Side-chain edits in an antibody Fv against holo-ACP synthase

The target was holo-ACP synthase from Rickettsiaceae: MQNLPSLIVGIGTDIVQIPRIEKLYAKFGEQFLLRNYHELEIKDFWKLTKEKHCLFLAKRFAAKEAISKAFGLGIGAKMSFKEIAIFNDLRGAPSAKIFNKTASYLDNYSIYISLSDDYPVAIAFALVTKIGSLHELPPFGKF

The starting Fv, numbered sequentially along each chain, was: VH: QVQLVQSGAEVKKPGASVKVSCKAFGYTITEYDMHWVRQAPGQGLEWVGWIGGEDGKTNYAQKFQGRVTMTRDTSISTAYMELSRLRSDDTAVYYCARLLDLPDLENIWGQGTMVTVSS VL: DIQMTQSPSSVSASVGDRVTIACRASESVFKLLNWYQQRPGKAPQLLIYAASYLASGVPSRFSGSGSGTDFTLTINSLQPEDFATYYCQQERYPPITFGGGTKLEIK

This is the structural model for those sequences.
């Protein structure tokens, strides 16, 4: 079997003011969570101490904005934030998974994210790639 | 391929302690929380507590606080639940379980360990 | 603690029937509600997570719905292997709590 190259589909970045997220959560409470966060993210959120809540929400909100921009620029896809789960992988790195039954074509894309924060700001960067569907590559040394 | 294998059945007298082991295959036990759930004969499921995967911190149901200790030995990929000052109403099957979570979205239970407390 | 109340406690049905099992939480658990199947002498197996997501390998005749305090497991067109006990379970707050179970028996 031949390896298929990954193609860059899009990039996105977003900056979020943490106090903005704090105000939204204070105003809308649990409805803000249900509208913008996946159930598995809400499960992680409840494990945190209260002082960590707004940073958790802000970083993930920025990540979802960045991911949406990366897909929108690349393939024009629209995404609901609650369908995107941001989590730490087994190495502790931020990662994303999309839960959308009607958009199973998204399974062909890989999402890479980087998150950073320095109060009052959280920032996210997203890179979307697609496993290449190039025709067979020539065998090595055949020229 | 992920599998949890528990120690064998135990018979104990009231007042004694029991320590049930749960050996994990196919993953590293610090990657996920480990839960313990018991089921008395003919009864429903009752959560005993968990030990946190990354941080090793424990959370016990209030009913068991002060009588249960959950530990692990990562060098042999094994979690433990020890229950002390046993009573006849502690007679149950005790399960270890890795409940569904990201990233792999799997839910894995051990086969269960019957603990019988009788005089 | 969040109490989980299941109804009915048992139900008799025939192969091919549609069965609905209810679960009520004493306070909101959002959609952090799971459903398990348990056969006699076996460990529980996950059917539904997050109220409505089908666990891997679970047949599509199983479905879950609900949010907040009221949840439903539905089994369409019962098969012989579906005769078992079913439990709901919340995971919003520890202690993790289960419903009392619903035993599904062949008529």
């Amino acid at each position: 079997m031949q390896n298929l190259p990954s193609l860059i589909v899009g990039i996105g970045t977003d900056i979020v003011q943490i106090p903005r997220i704090e105000k939204l959560y204070a105003k809308f409470g649990e409805q803000f969570l249900l509208r913008n966060y996946h159930e598995l993210e809400i499960k992680d959120f409840w494990k945190l101490t209260k002082e960590k809540h707004c940073l958790f929400l802000a970083k993930r909100f920025a990540a979802k904005e960045a991911i949406s921009k990366a897909f929108g620029l690349g393939i024009g896809a629209k995404m609901s934030f609650k369908e995107i789960a941001i989590f730490n992988d087994l190495r502790g790195a931020p990662s994303a998974k999309i839960f959308n039954k009607t958009a199973s074509y998204l399974d062909n894309y890989s999402i890479y994210i980087s998150l950073s924060d320095d109060y009052p700001v959280a920032i996210a960067f997203a890179l979307v790639t697609k496993i290449g569907s190039l025709h067979e590559l020539p065998p090595f040394g055949k020229f | 391929q992920v599998q949890l294998v528990q120690s064998g059945a135990e018979v104990k007298k009231p007042g004694a302690s029991v320590k049930v082991s749960c050996k994990a295959f196919g993953y590293t036990i610090t990657e996920y929380d480990m839960h313990w759930v018991r089921q008395a004969p003919g009864q429903g499921l009752e959560w005993v507590g968990w030990i946190g995967g990354e941080d090793g911190k424990t959370n016990y149901a209030q009913k068991f606080q002060g009588r249960v200790t959950m530990t692990r030995d990562t060098s042999i990929s094994t979690a433990y639940m020890e229950l002390s000052r046993l009573r006849s109403d502690d007679t149950a099957v005790y399960y270890c379980a890795r409940l569904l979570d990201l990233p792999d979205l799997e839910n894995i239970w051990g086969q269960g360990t019957m603990v019988t407390v009788s005089s | 603690d969040i109490q989980m109340t299941q109804s009915p406690s048992s139900v008799s049905a025939s192969v091919g029937d549609r069965v609905t099992i209810a679960c009520r939480a004493s306070e909101s658990v959002f959609k952090l509600l799971n459903w398990y199947q348990q056969r006699p002498g076996k460990a529980p197996q996950l059917l539904i997570y997050a109220a409505s997501y089908l666990a891997s390998g679970v047949p599509s005749r199983f479905s879950g719905s609900g949010s907040g305090t009221d949840f439903t497991l539905t089994i369409n067109s019962l098969q012989p292997e579906d005769f078992a006990t079913y439990y709901c379970q919340q995971e919003r707050y520890p202690p993790i709590t289960f419903g009392g179970g619903t035993k599904l028996e062949i008529k």

All structures and effects on binding described here were computed, with designs ranked by an interface score rather than by experiment.

(1) The mutant combining heavy E31L, D101G and L102R with light Y93T ranked far worse than the starting design. Heavy L102 had rested against target L40 and F87, heavy D101 had formed a salt bridge with target K43, and heavy E31 had touched target L90. The mutant could not be placed reliably. Arginine may have suited the hydrophobic patch poorly, although no edit was isolated.

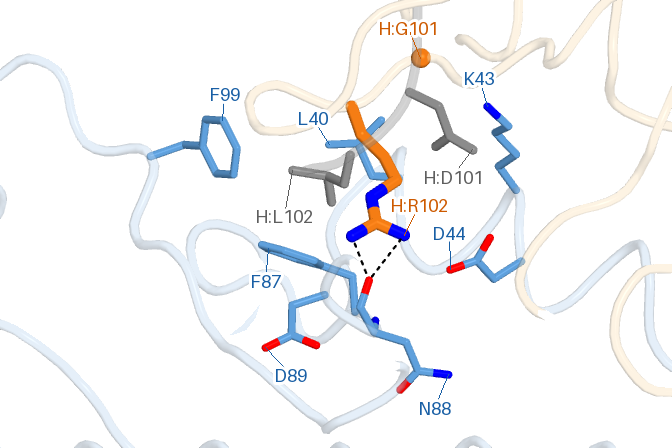
Heavy L102R and D101G near target L40, K43, D44 and F87, with old side chains gray, new ones orange and target residues blue. Here and below, any dashes link polar atoms that lie close in one sampled model; the text follows the consensus of the predictions, so the two can differ.

(2) Heavy E106D with light E91D, P94A and I96L greatly reduced predicted binding relative to the start. Of the original residues, only light E91 had engaged the target steadily, pairing with target K43. Aspartate preserved that charge, and without a dependable model of the complex the loss remained unexplained.

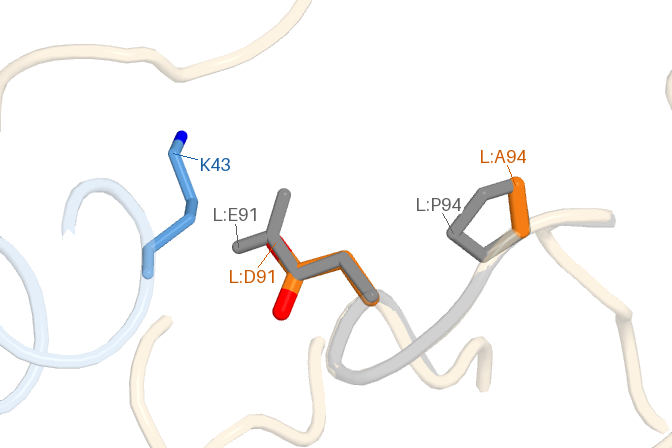
Light E91D and P94A, superimposed on the earlier design's pose, with target K43.

(3) Light L32F with Y53K was far inferior to the start by the score. Light L32 had lain against target E39 and K43, while light Y53 had hydrogen-bonded to target H38 and packed against target H38 and F99. No convincing binding mode emerged. Crowding by phenylalanine or loss of the tyrosine ring could have been responsible.

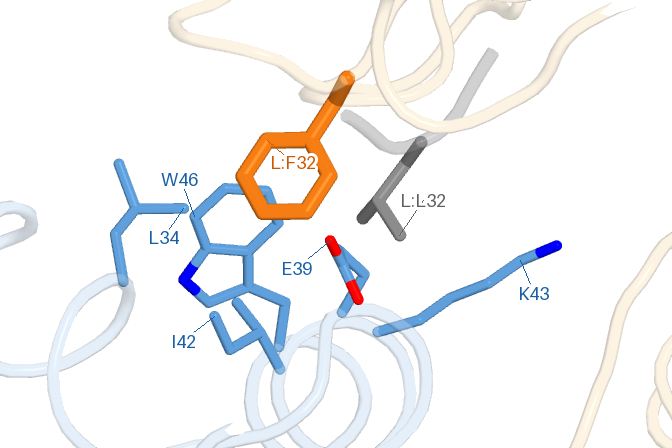
Light L32F among target L34, E39, I42, K43 and W46.

(4) With light F30Y and Y53A, predicted affinity was much lower than at the start. Light F30 had contacted target E30, L33, L34 and W46, but the mutant's contacts were uncertain. Tyrosine added only a hydroxyl, whereas alanine removed the ring that had met target H38 and F99, making light Y53A the likelier cause.

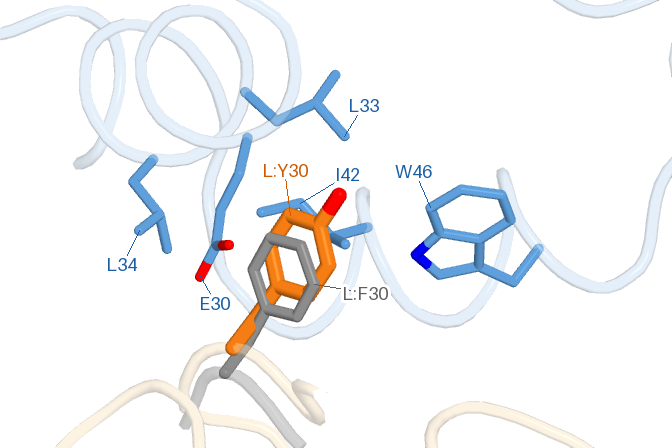
Light F30Y beside target E30, L33, L34, I42 and W46.

(5) Heavy L102D with light Y93F was expected to hurt binding severely, and the start remained the running best. Light Y93 had only grazed target W46, whereas heavy L102 had covered target L40 and F87. The model gave no trustworthy placement, but the cost of stripping water from a carboxylate on that nonpolar surface offered a plausible explanation.

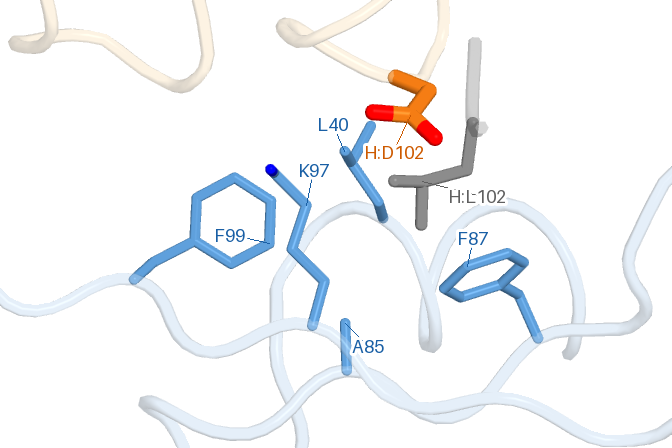
Heavy L102D, overlaid on the earlier pose, with target L40, A85, F87 and F99.

(6) Heavy E54K with light F30Y improved predicted binding, and this mutant became the running best. Light Y30 kept the phenylalanine's packing against target E30, L33, L34 and W46. Heavy K54 brushed target G92, where the glutamate had made no lasting contact, and heavy D101 lost its salt bridge to target K43. These changes did not explain the gain, but the acceptance of light Y30 further implicated light Y53A in mutant 4.

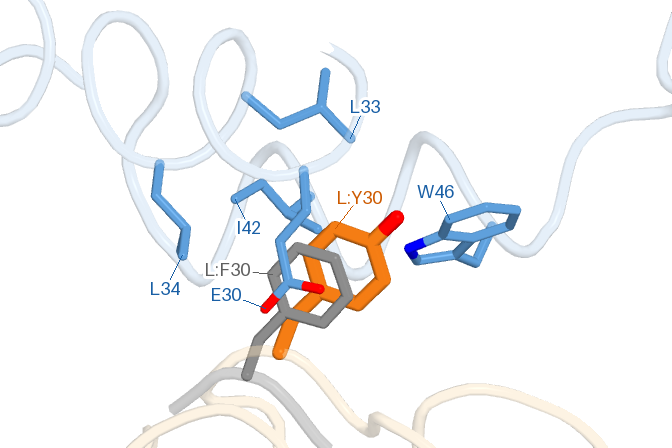
Light F30Y against target E30, L33, L34, I42 and W46.

(7) Heavy E31D with P103E ranked far below mutant 6. Heavy E31 had touched target L90, and heavy P103 had sat against target F87 and L90. Replacing proline might have loosened CDR-H3 in this background, but the complex was too uncertain to assign a cause.

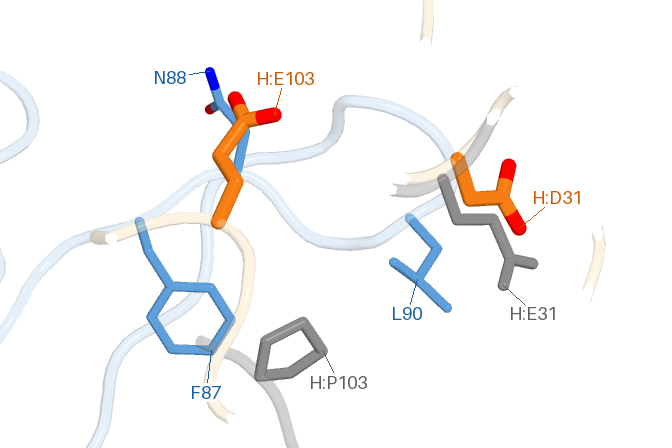
Heavy P103E and E31D, laid onto the earlier pose, with target F87, N88 and L90.

(8) Light S28H with Y30D sharply lowered predicted affinity relative to the running best. Light S28 had hydrogen-bonded to target E30, and light Y30 had spanned target E30, L33, L34 and W46. The new contacts could not be established, although aspartate would probably have been ill suited to a largely hydrophobic patch bordered by a glutamate.

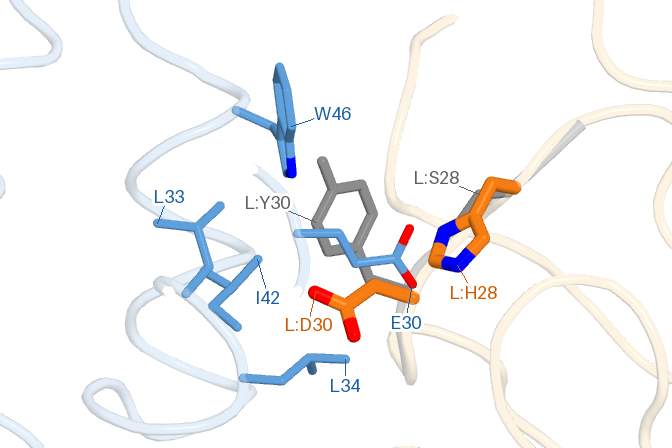
Light Y30D and S28H, superimposed on the earlier pose, with target E30, L33, L34 and W46.

(9) The mutant carrying heavy D101E and light R92P was much inferior to the running best by the score. Heavy D101 had lain near the like-charged target D44, and light R92 had leaned on target W46. No reliable pose was found. Glutamate retained the potentially repulsive charge, while proline removed a long packing side chain and may have distorted CDR-L3.

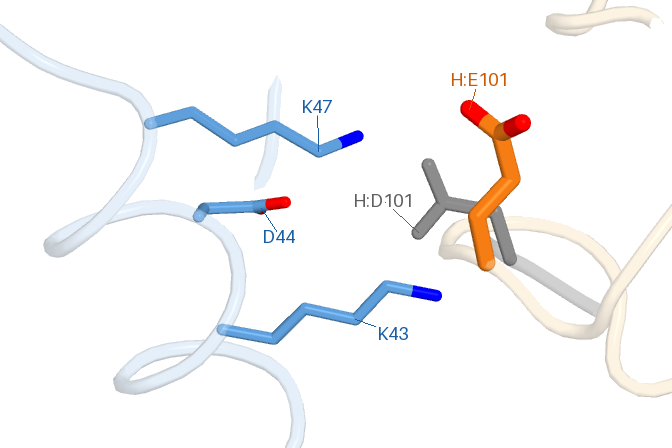
Heavy D101E near target K43, D44 and K47.

(10) Heavy Y32V with light R92I strongly reduced predicted binding, leaving mutant 6 as the running best. Heavy Y32 had contacted target L90, and light R92 target W46. The shorter, beta-branched replacements may have failed to reach these partners, but the mutant's placement was too doubtful to confirm this.

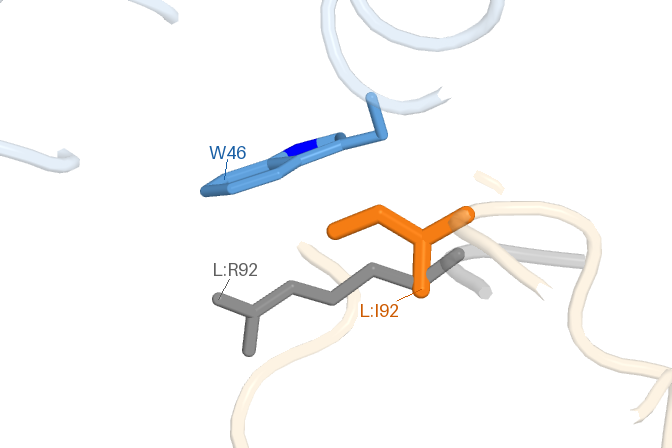
Light R92I, overlaid on the earlier pose, beside target W46.

(11) Heavy L99D and P103E with light A51V and E91D ranked better than mutant 6, and all four edits were carried forward. Heavy L99 had lacked a steady partner, but D99 formed a salt bridge with target K43, which light D91 also still engaged. Heavy E103 retained proline's contacts with target F87 and L90, adding target D89 and a backbone hydrogen bond to target K97. Heavy L102 gained its own backbone bond to target K97 and spread onto target A85 and F99. Heavy D101 no longer lay near target D44, although heavy L100 lost its backbone bond to target K43 and heavy L105 left target K97. Light V51 made no stable contact. Better charge pairing and a reseated CDR-H3 probably contributed, and the contrast with mutant 7 suggested that the effect of heavy P103E depended on its companions.

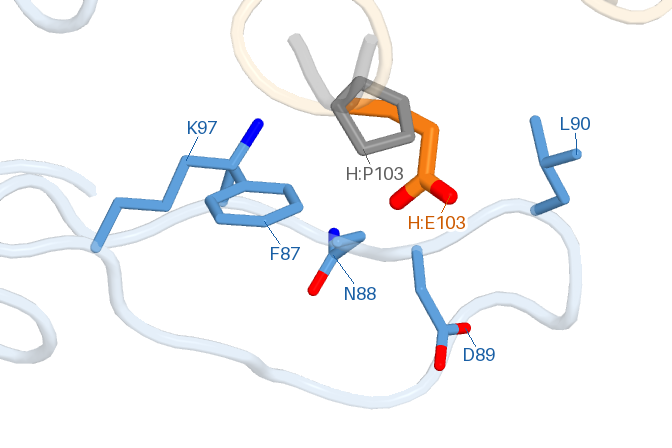
Heavy P103E with target F87, N88, D89, L90 and K97.

(12) Heavy E31D with light Y30G left predicted binding essentially unchanged, and mutant 11 remained the running best. Heavy D31 still touched target L90. Light G30 gave up the ring's packing against target E30, L33, I42 and W46 but formed a backbone hydrogen bond to target E30. The ring thus appeared dispensable here, perhaps because the new bond partly compensated.

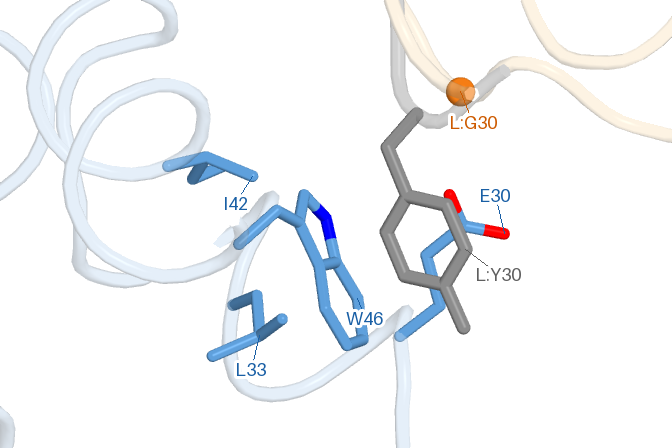
Light Y30G beside target E30, L33, I42 and W46.

(13) Predicted affinity was lower than that of mutant 11 when heavy E31I, L100Q and L102I were combined with light Y30L. The edited heavy residues kept their partners. Light L30 met target E30 and L34 but lost target L33, I42 and W46, and target E30 exchanged its hydrogen bond with light S28 for a salt bridge with light R92. Since glycine had been tolerated at light 30, lost ring packing alone did not explain the decline.

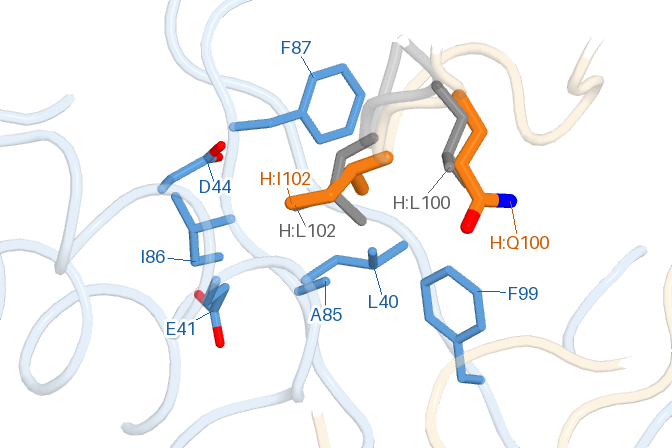
Heavy L102I and L100Q near target L40, E41, A85, F87 and F99.

(14) Heavy L100F and E103F with light S28H and Y53E ranked far worse than the running best. Heavy F100, like leucine, only skimmed target L40 and K43. Heavy F103 kept its packing but lost the backbone bond to target K97, and light H28 lost serine's bond to target E30. Light E53 surrendered hydrogen bonds to target H38 and E39 and packing against target H38 and F99, merely grazing target K101. As in mutants 3 and 4, removal of light Y53 was a likely, though unproven, cause.

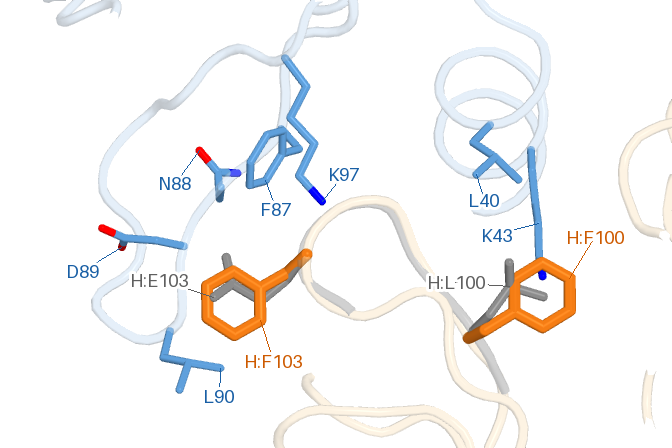
Heavy E103F and L100F with target L40, K43, F87, D89, L90 and K97.

(15) Heavy D101S with E103R was superior to mutant 11 by the score, and both edits were kept. Heavy R103 preserved packing against target F87, D89 and L90, and exchanged the backbone bond to target K97 for a hydrogen bond to the backbone of target N88. Neither residue at heavy 101 held a steady contact. Heavy D99 gained a salt bridge to target K47, and heavy L100 recovered its backbone bond to target K43. A positive side chain may have better suited the neighbourhood of target D89, but the edits were not tested separately.

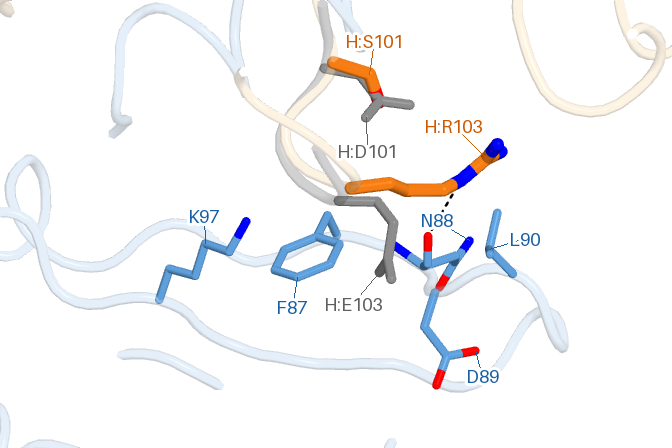
Heavy E103R and D101S with target F87, N88, D89, L90 and K97.

Mutant 15 was the best design overall, ranking far better than the start with a confidently predicted interface. It carried heavy E54K, L99D, D101S and P103R, and light F30Y, A51V and E91D.

Its sequence was: VH: QVQLVQSGAEVKKPGASVKVSCKAFGYTITEYDMHWVRQAPGQGLEWVGWIGGKDGKTNYAQKFQGRVTMTRDTSISTAYMELSRLRSDDTAVYYCARDLSLRDLENIWGQGTMVTVSS VL: DIQMTQSPSSVSASVGDRVTIACRASESVYKLLNWYQQRPGKAPQLLIYAVSYLASGVPSRFSGSGSGTDFTLTINSLQPEDFATYYCQQDRYPPITFGGGTKLEIK

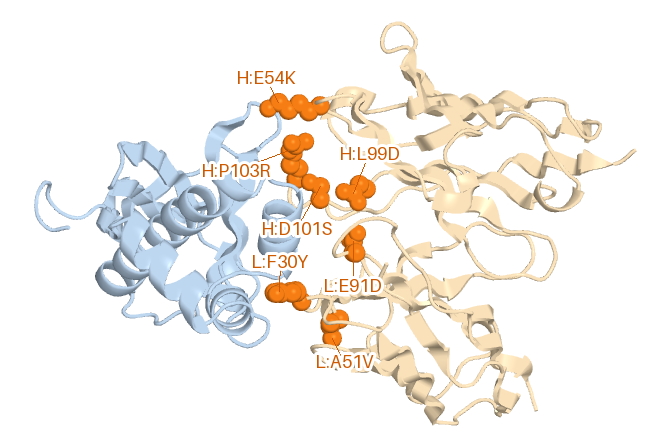
The whole final complex, with the target pale blue, the binder pale orange and side chains differing from the start as orange spheres.

Taken together, the predictions favored acidic side chains facing the target's helical lysines, with heavy D99 and light D91 at target K43, and heavy D33 and D99 at target K47. They also favored leucine at heavy 102, on the hydrophobic surface of target L40, A85, F87 and F99, and tyrosine at light 53, which could both hydrogen-bond to target H38 and pack against target F99. Heavy 103 accepted several chemistries along target F87 and L90, with arginine in the best design. Light S28, L32 and R92 and heavy Y32 supplied surrounding contacts, while light 30 tolerated either an aromatic ring or glycine.

The edits to avoid, by these predictions, were a charge at heavy 102, aspartate at light 30, and replacement of light Y53 or R92. Each accompanied a large computed loss wherever it was tried, although always alongside other edits.